Target, an acylphosphatase from Planctomycetia: MAASSDGRGPRVDDRSRRVVVTYRGHVQGVGFRATAVHCARGLAVDGFVQNLPNGDVRMDVQGPRGDVDELMRRIGMEMSGRIDDTLVDPRDAMPPRNGFRIRY

Starting nanobody (VHH), numbered sequentially along the chain: QVQLVESGGGLVQPGGSLRLSCAASGFNSAGIYPTAMGWFRQAPGQGLEAVAAINVVVGRTYYADSVKGRFTISRDNSKNTLYLQMNSLRAEDTAVYYCAASSRVIRRNPFATDYWGQGTLVTVSS

A model of the two together, with the target as the first chain:
């Protein structure tokens, strides 16, 4: 009964978080995907970053919640002048992919 | 299922301070990432006014000109709680204050409009 700051059940929040993020703005042709891969250095994430035909950049990324959140923060800071609109869609986890890569 | 619950409203004299809180729950189980959060207010007989917003991803904050320097928005990530510290309150700050959230943040219009709390009344009166 003593207060634990961790009131969650089995450590589901420590499991992999998967998000699909859509970035809109002047995000293609400006090194966005390369920057995203660089920002992922040192983070235990898998997935990809991809240009879409409509001019958006899509990132599908999975990893520990802290690493996924940190990746989004790094990209948001590095590309802040290029990003006009960010939409984050959580998704169910999937089997780990091989690293974090540019998808063409 | 998604809930935003405001608290901390009340009666205060001009020049006083209040701190509003907004407890957010149900977002993860609903499959929603609260990428933008903010505060709006509505004075009696008036339209809804955007007051302050925060981009949850990078931590950047935004304020209406009428409140800059007096109000501070902040967020406790560990508790998923949004705050509005209101200092140097004036009679024109009297309003119902609403917490809001969205899964989308737009740089040119960072104010969230998808999910709303019930409101908490702030009255500034001598």

None of these binders was made or assayed, so every structure and binding effect described here is a prediction.

## Round 1: V58L

V58L, in CDR2, sharply decreased predicted affinity relative to the starting design, which remained the reference. The valine had rested against G76 and M77 on a target helix, and with leucine the complex could not be modelled reliably. A glycine lets neighbors come close to the helix backbone, so the longer side chain may have had too little room.

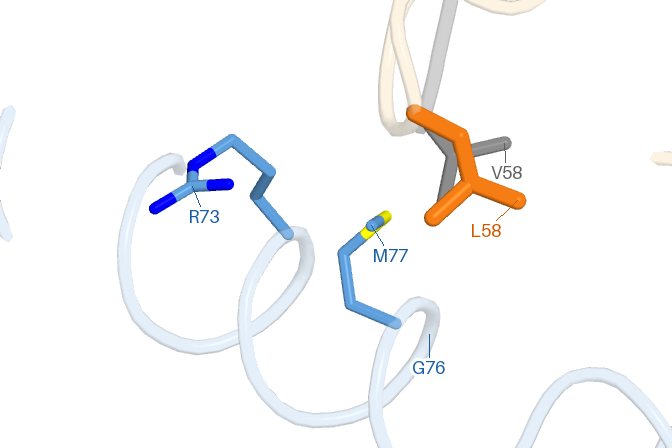
V58L beside target R73, G76 and M77, with the old side chain in gray, the new one in orange and target residues in blue. These views use one predicted model apiece and draw its polar contacts as dashes; the text follows the consensus of the predictions, so the two can differ.

## Round 2: S103G

Predicted affinity decreased with S103G in CDR3, and the mutation was dropped. S103 had formed a backbone-to-backbone hydrogen bond with V88 on a target strand, whereas the glycine variant had no dependable binding pose. Glycine can make the same bond, so the cost may have come from a more flexible loop.

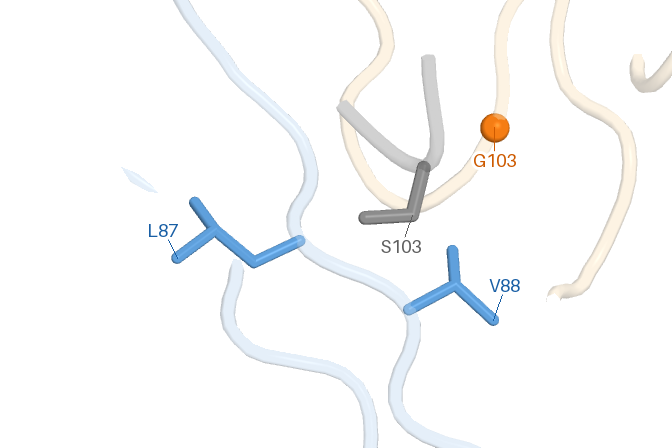
S103G with target L87 and V88.

## Round 3: V57I

The CDR2 mutation V57I gave a large increase in predicted affinity and became part of the reference. Valine had contacted M72 on the target helix. Isoleucine kept that contact and also reached T86 on the target strand, suggesting that its extra carbon filled nonpolar space between the two.

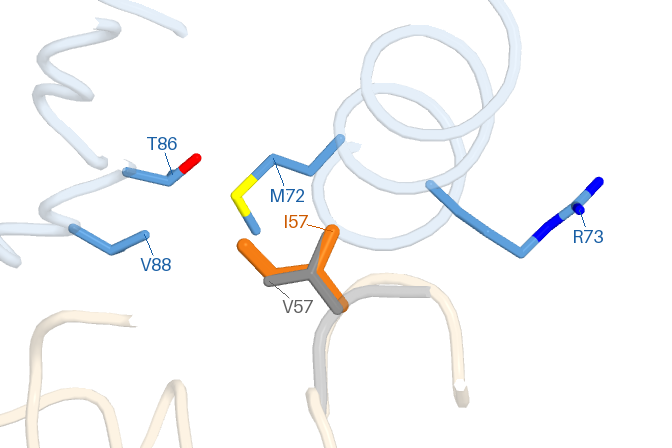
V57I among target M72, R73, T86 and V88.

## Round 4: Y33P

Y33P, in CDR1, decreased predicted affinity against the new reference and was not kept. The tyrosine had lain against target R17, M72, V88 and P90 and hydrogen-bonded to target D69, while proline only grazed R17 and D69. Binder G31 gained a backbone hydrogen bond to target R17, and binder I32 met target P90, but these apparently did not make up for the broad aromatic contact.

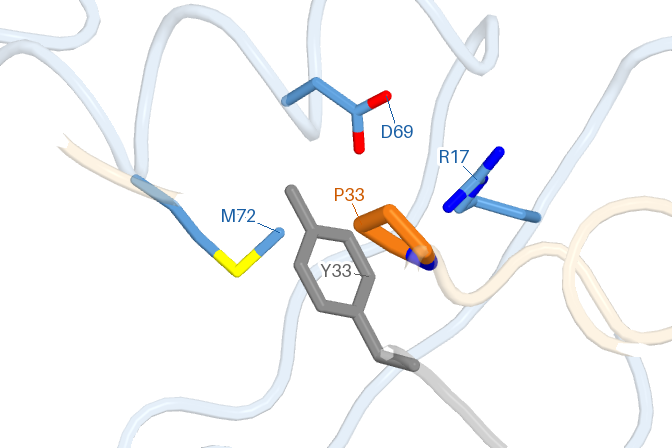
Y33P near target R17, D69 and M72, with the old binder superimposed on the new pose.

## Round 5: I57Q

With I57Q, predicted affinity decreased steeply, so isoleucine stayed. It had bridged target M72 and T86, and the glutamine variant could not be placed on the target with confidence. A polar amide was probably a poor match for a partly buried spot beside methionine.

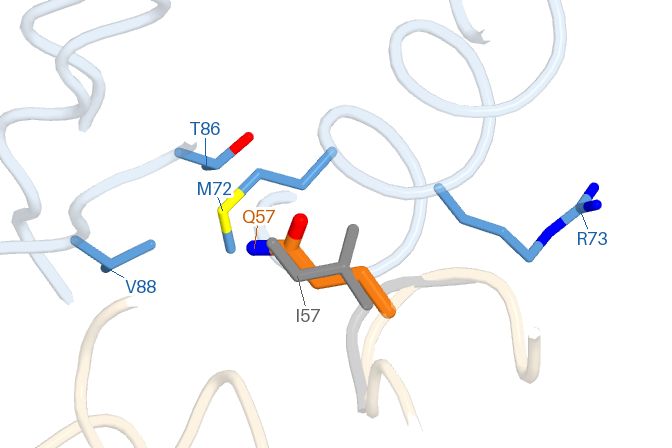
I57Q with target M72, R73, T86 and V88.

## Round 6: R104Y

R104Y, in CDR3, caused a large decrease in predicted affinity and was discarded. The arginine had leaned on target D85 and formed a salt bridge with it, despite lying near the positive charge of target R24. Tyrosine put a rigid, neutral ring in place of a flexible, charged chain. No reliable pose emerged to show whether shape or charge mattered more.

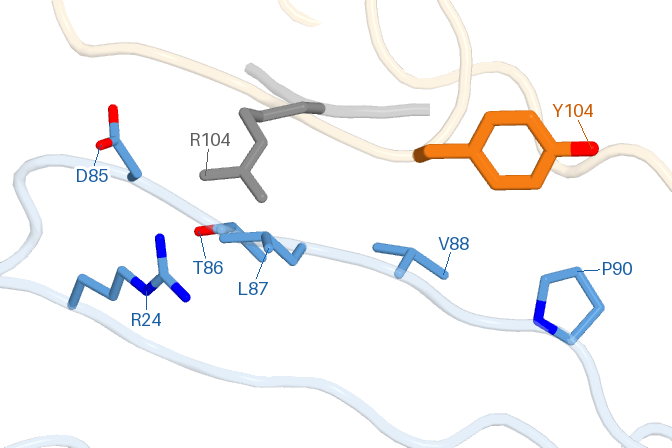
R104Y near target R24, D85, T86 and L87.

## Round 7: I106S

Predicted affinity increased with the CDR3 mutation I106S, which joined V57I in the reference. Both isoleucine and serine made only marginal contact with target D84 and D85, but neighboring binder R107 gained a hydrogen bond to the backbone of target G81. A small polar residue plausibly suited these acidic surroundings better than a poorly buried hydrophobic one, and may have let the loop settle.

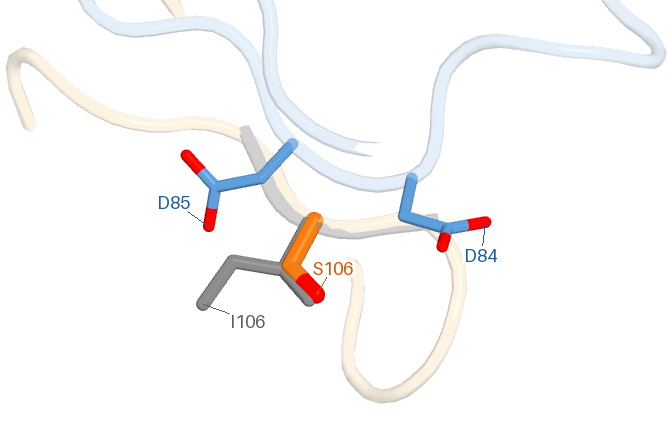
I106S beside target D84 and D85.

## Round 8: R107L

R107L, in CDR3, decreased predicted affinity, and the reference kept its arginine. That side chain had hydrogen-bonded to the backbone of target S80, G81 and I83 and lain along target D84 in a salt bridge. Leucine retained only the main-chain hydrogen bond with D84. The likely cost was the loss of charge and hydrogen-bond donors at the end of the target helix.

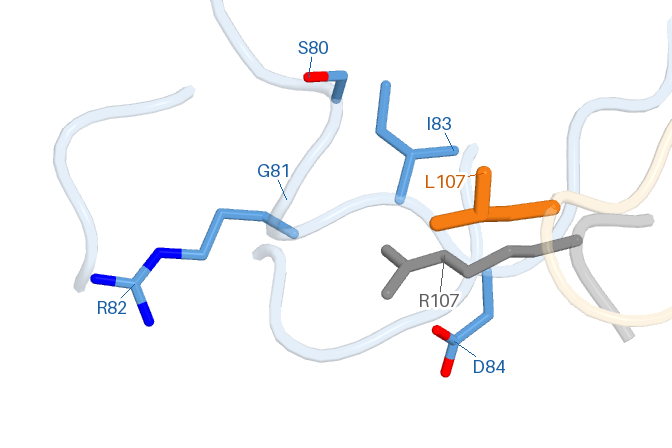
R107L with the target stretch from S80 to D84.

## Round 9: V105N

A large decrease in predicted affinity followed V105N in CDR3, and it was set aside. The backbone hydrogen bond with target T86 survived. Elsewhere, binder Y33 gained contact with target V19 and binder S106 bonded to target D85, while binder R104 stopped resting on D85. These shifts did not clearly explain so large an effect. One possibility is that valine, which favors an extended backbone, supported pairing with the target strand better than asparagine.

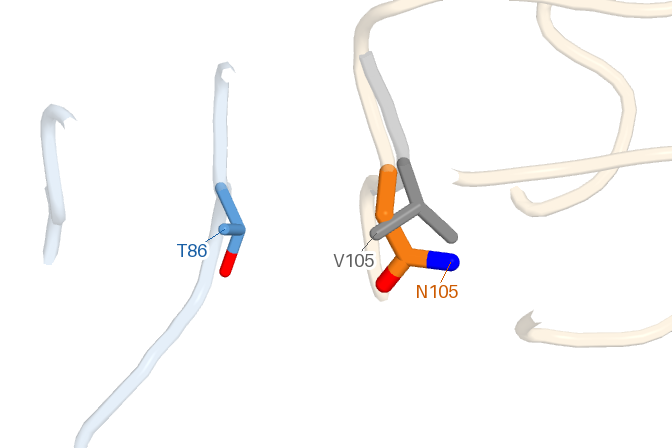
V105N opposite target T86.

## Round 10: S103F

S103F strongly decreased predicted affinity and was not carried forward. The backbone bond to target V88 held, but binder R104 lost its packing against target D85 and L87, and binder framework residue R75 came near the like-charged target R65. New contacts from binder Y33 to target V19 and from binder S106 to target D85 did not compensate. The bulky ring may have disturbed how CDR3 sat along the strand.

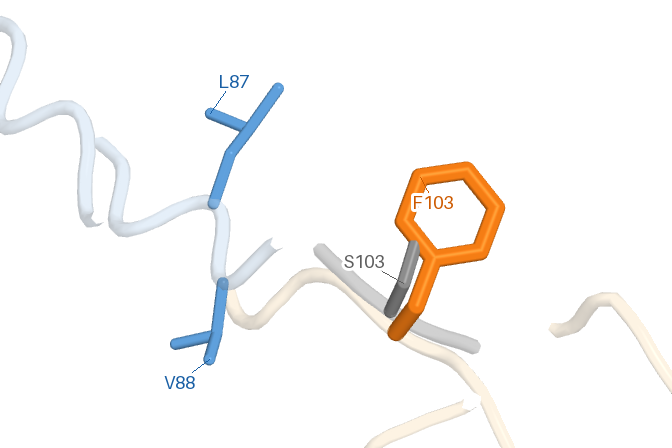
S103F with target L87 and V88.

## Round 11: I57Q

I57Q, this time on the reference carrying I106S, again produced a large decrease in predicted affinity and was dropped. The isoleucine contacts with target M72 and T86 gave way to an uncertain pose, as in round 5. The apparent need for a nonpolar side chain thus held in both backgrounds.

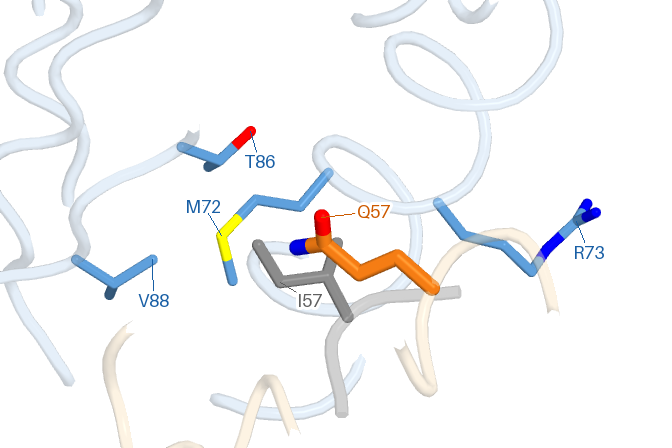
I57Q among target M72, R73, T86 and V88.

## Round 12: S103H

S103H decreased predicted affinity, leaving the reference unchanged. Histidine kept the backbone bond with target V88 and added contact with target L87. At target D85, binder S106 gained a hydrogen bond while binder R104 lost its packing. Taken with the glycine and phenylalanine results, this suggested that serine offered a useful balance, being less flexible than glycine and less bulky than a ring.

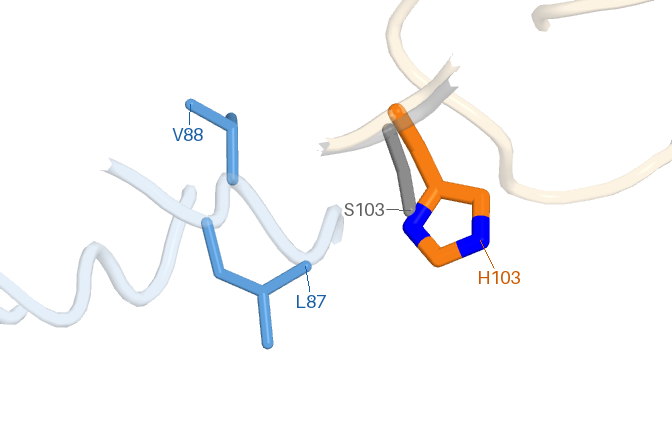
S103H beside target L87 and V88.

## Round 13: V105T

Predicted affinity decreased sharply with V105T, so valine was retained. Threonine preserved the backbone bond with target T86, and binder Y33 gained contact with target V19, but the backbone bond between binder S103 and target V88 disappeared. Threonine has nearly the shape of valine and also favors strands, so backbone preference alone seemed insufficient. The simpler reading of both V105N and V105T was that this position needed to stay nonpolar.

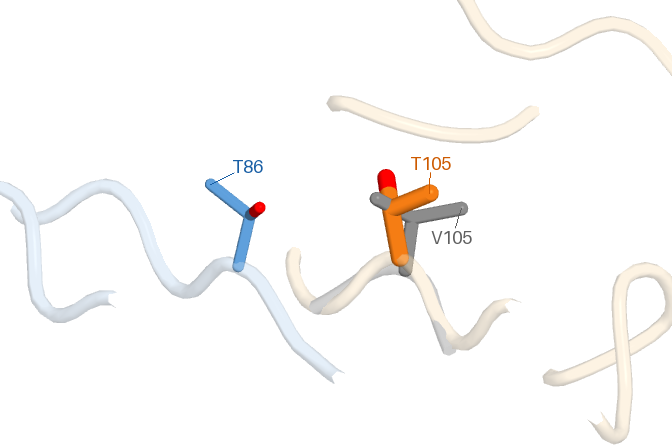
V105T opposite target T86.

## Round 14: R104W

R104W brought a decrease in predicted affinity and was not adopted. Tryptophan spread over target R24, D85, T86 and L87 but gave up the salt bridge to D85. Binder V105 gained packing against target T86, and binder S106 bonded to target D85. However, the hydrogen bonds from binder Y33 to target D69 and from binder S103 to target V88 were lost. Accommodating the ring may have pulled other parts of the interface out of alignment.

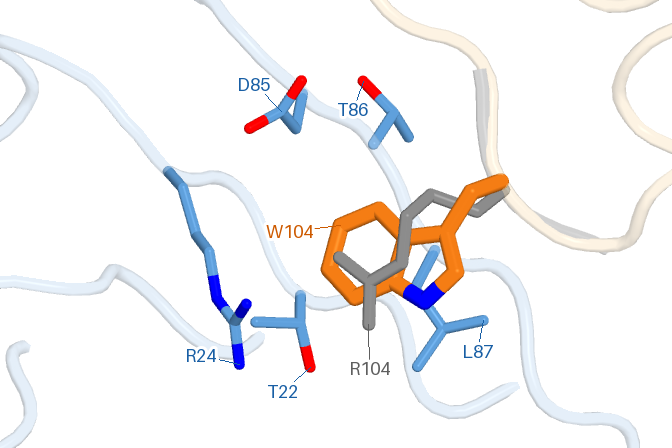
R104W with target T22, R24, D85, T86 and L87.

## Round 15: T35A

T35A, in CDR1, increased predicted affinity and entered the reference alongside V57I and I106S. Threonine had only brushed target T86 and V88, and alanine stayed in faint contact with V88. Binder S106 gained a hydrogen bond to target D85, while binder R104 lost both its packing and its salt bridge there, so that bridge appeared dispensable. Trimming the side chain may have eased the approach to the strand, though the contacts did not establish a cause.

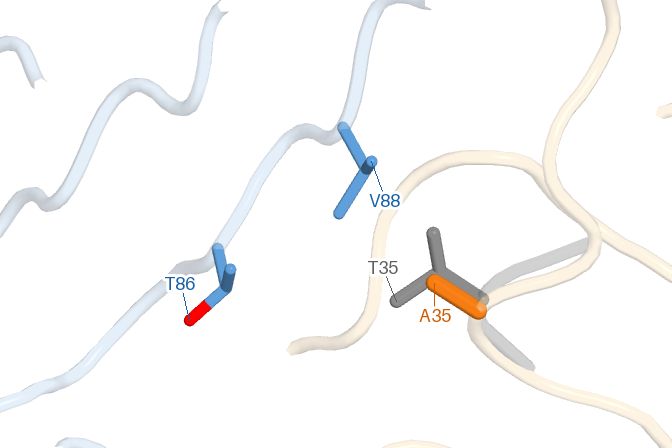
T35A near target T86 and V88.

## Round 16: I57L

I57L left predicted affinity essentially unchanged, and the reference kept isoleucine. Leucine maintained the contacts with target M72 and T86 and added target V88. Binder R104 regained its packing and salt bridge with target D85, while binder S106 lost its hydrogen bond there. The site seemed to accept either branching pattern in a nonpolar side chain of this size.

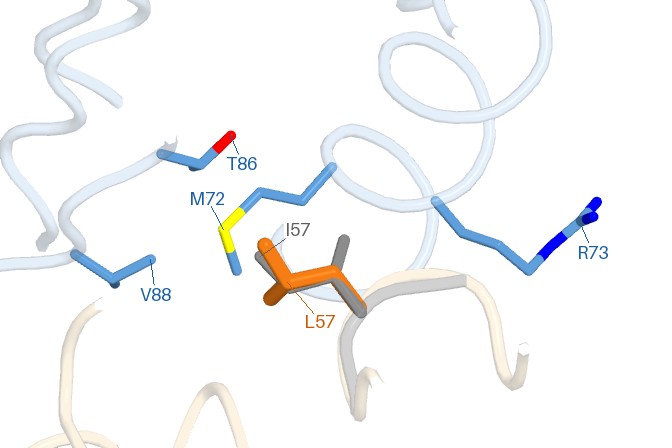
I57L among target M72, R73, T86 and V88.

## Final design

The best design carried T35A, V57I and I106S. Its predicted affinity was far higher than that of the start, and its interface was modelled with confidence.

Final sequence: QVQLVESGGGLVQPGGSLRLSCAASGFNSAGIYPAAMGWFRQAPGQGLEAVAAINVIVGRTYYADSVKGRFTISRDNSKNTLYLQMNSLRAEDTAVYYCAASSRVSRRNPFATDYWGQGTLVTVSS

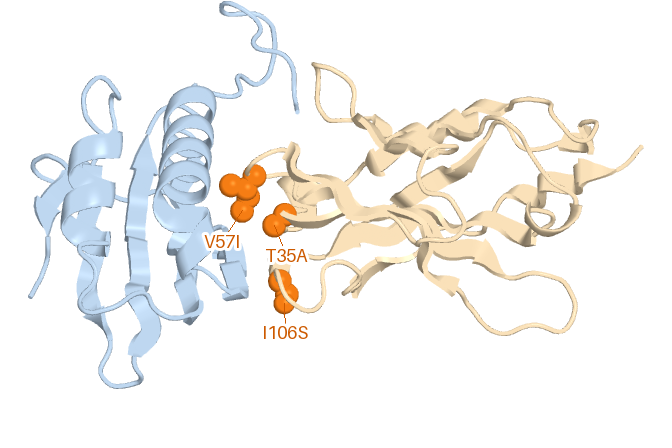
The whole final complex, with the target in pale blue, the binder in pale orange and the side chains changed by T35A, V57I and I106S as orange spheres.

## What the predictions favored

The predictions favored a CDR3 that ran along the target strand, with backbone hydrogen bonds from binder S103, V105 and R107 to target V88, T86 and D84, respectively. Side chains mattered even where those bonds survived. The binder did best with small serine at 103, nonpolar valine at 105 and polar serine at 106 beside target D85. Arginine at 107 supplied a salt bridge to target D84 and a hydrogen bond to the backbone of target I83. Arginine also outperformed both aromatics at 104, where it ended against target L87 without a salt bridge.

The rest of the interface relied mainly on well-sized packing residues. The models favored binder Y33 across target R17, M72, V88 and P90, isoleucine or leucine at binder 57 between target M72 and T86, and compact valine at binder 58 against target G76 and M77. Alanine was preferred to threonine at binder 35.

On these predictions, the binder changes to avoid were polar residues at 57 or 105, rings at 103 or 104, glycine at 103, proline at 33, and leucine at 58 or 107.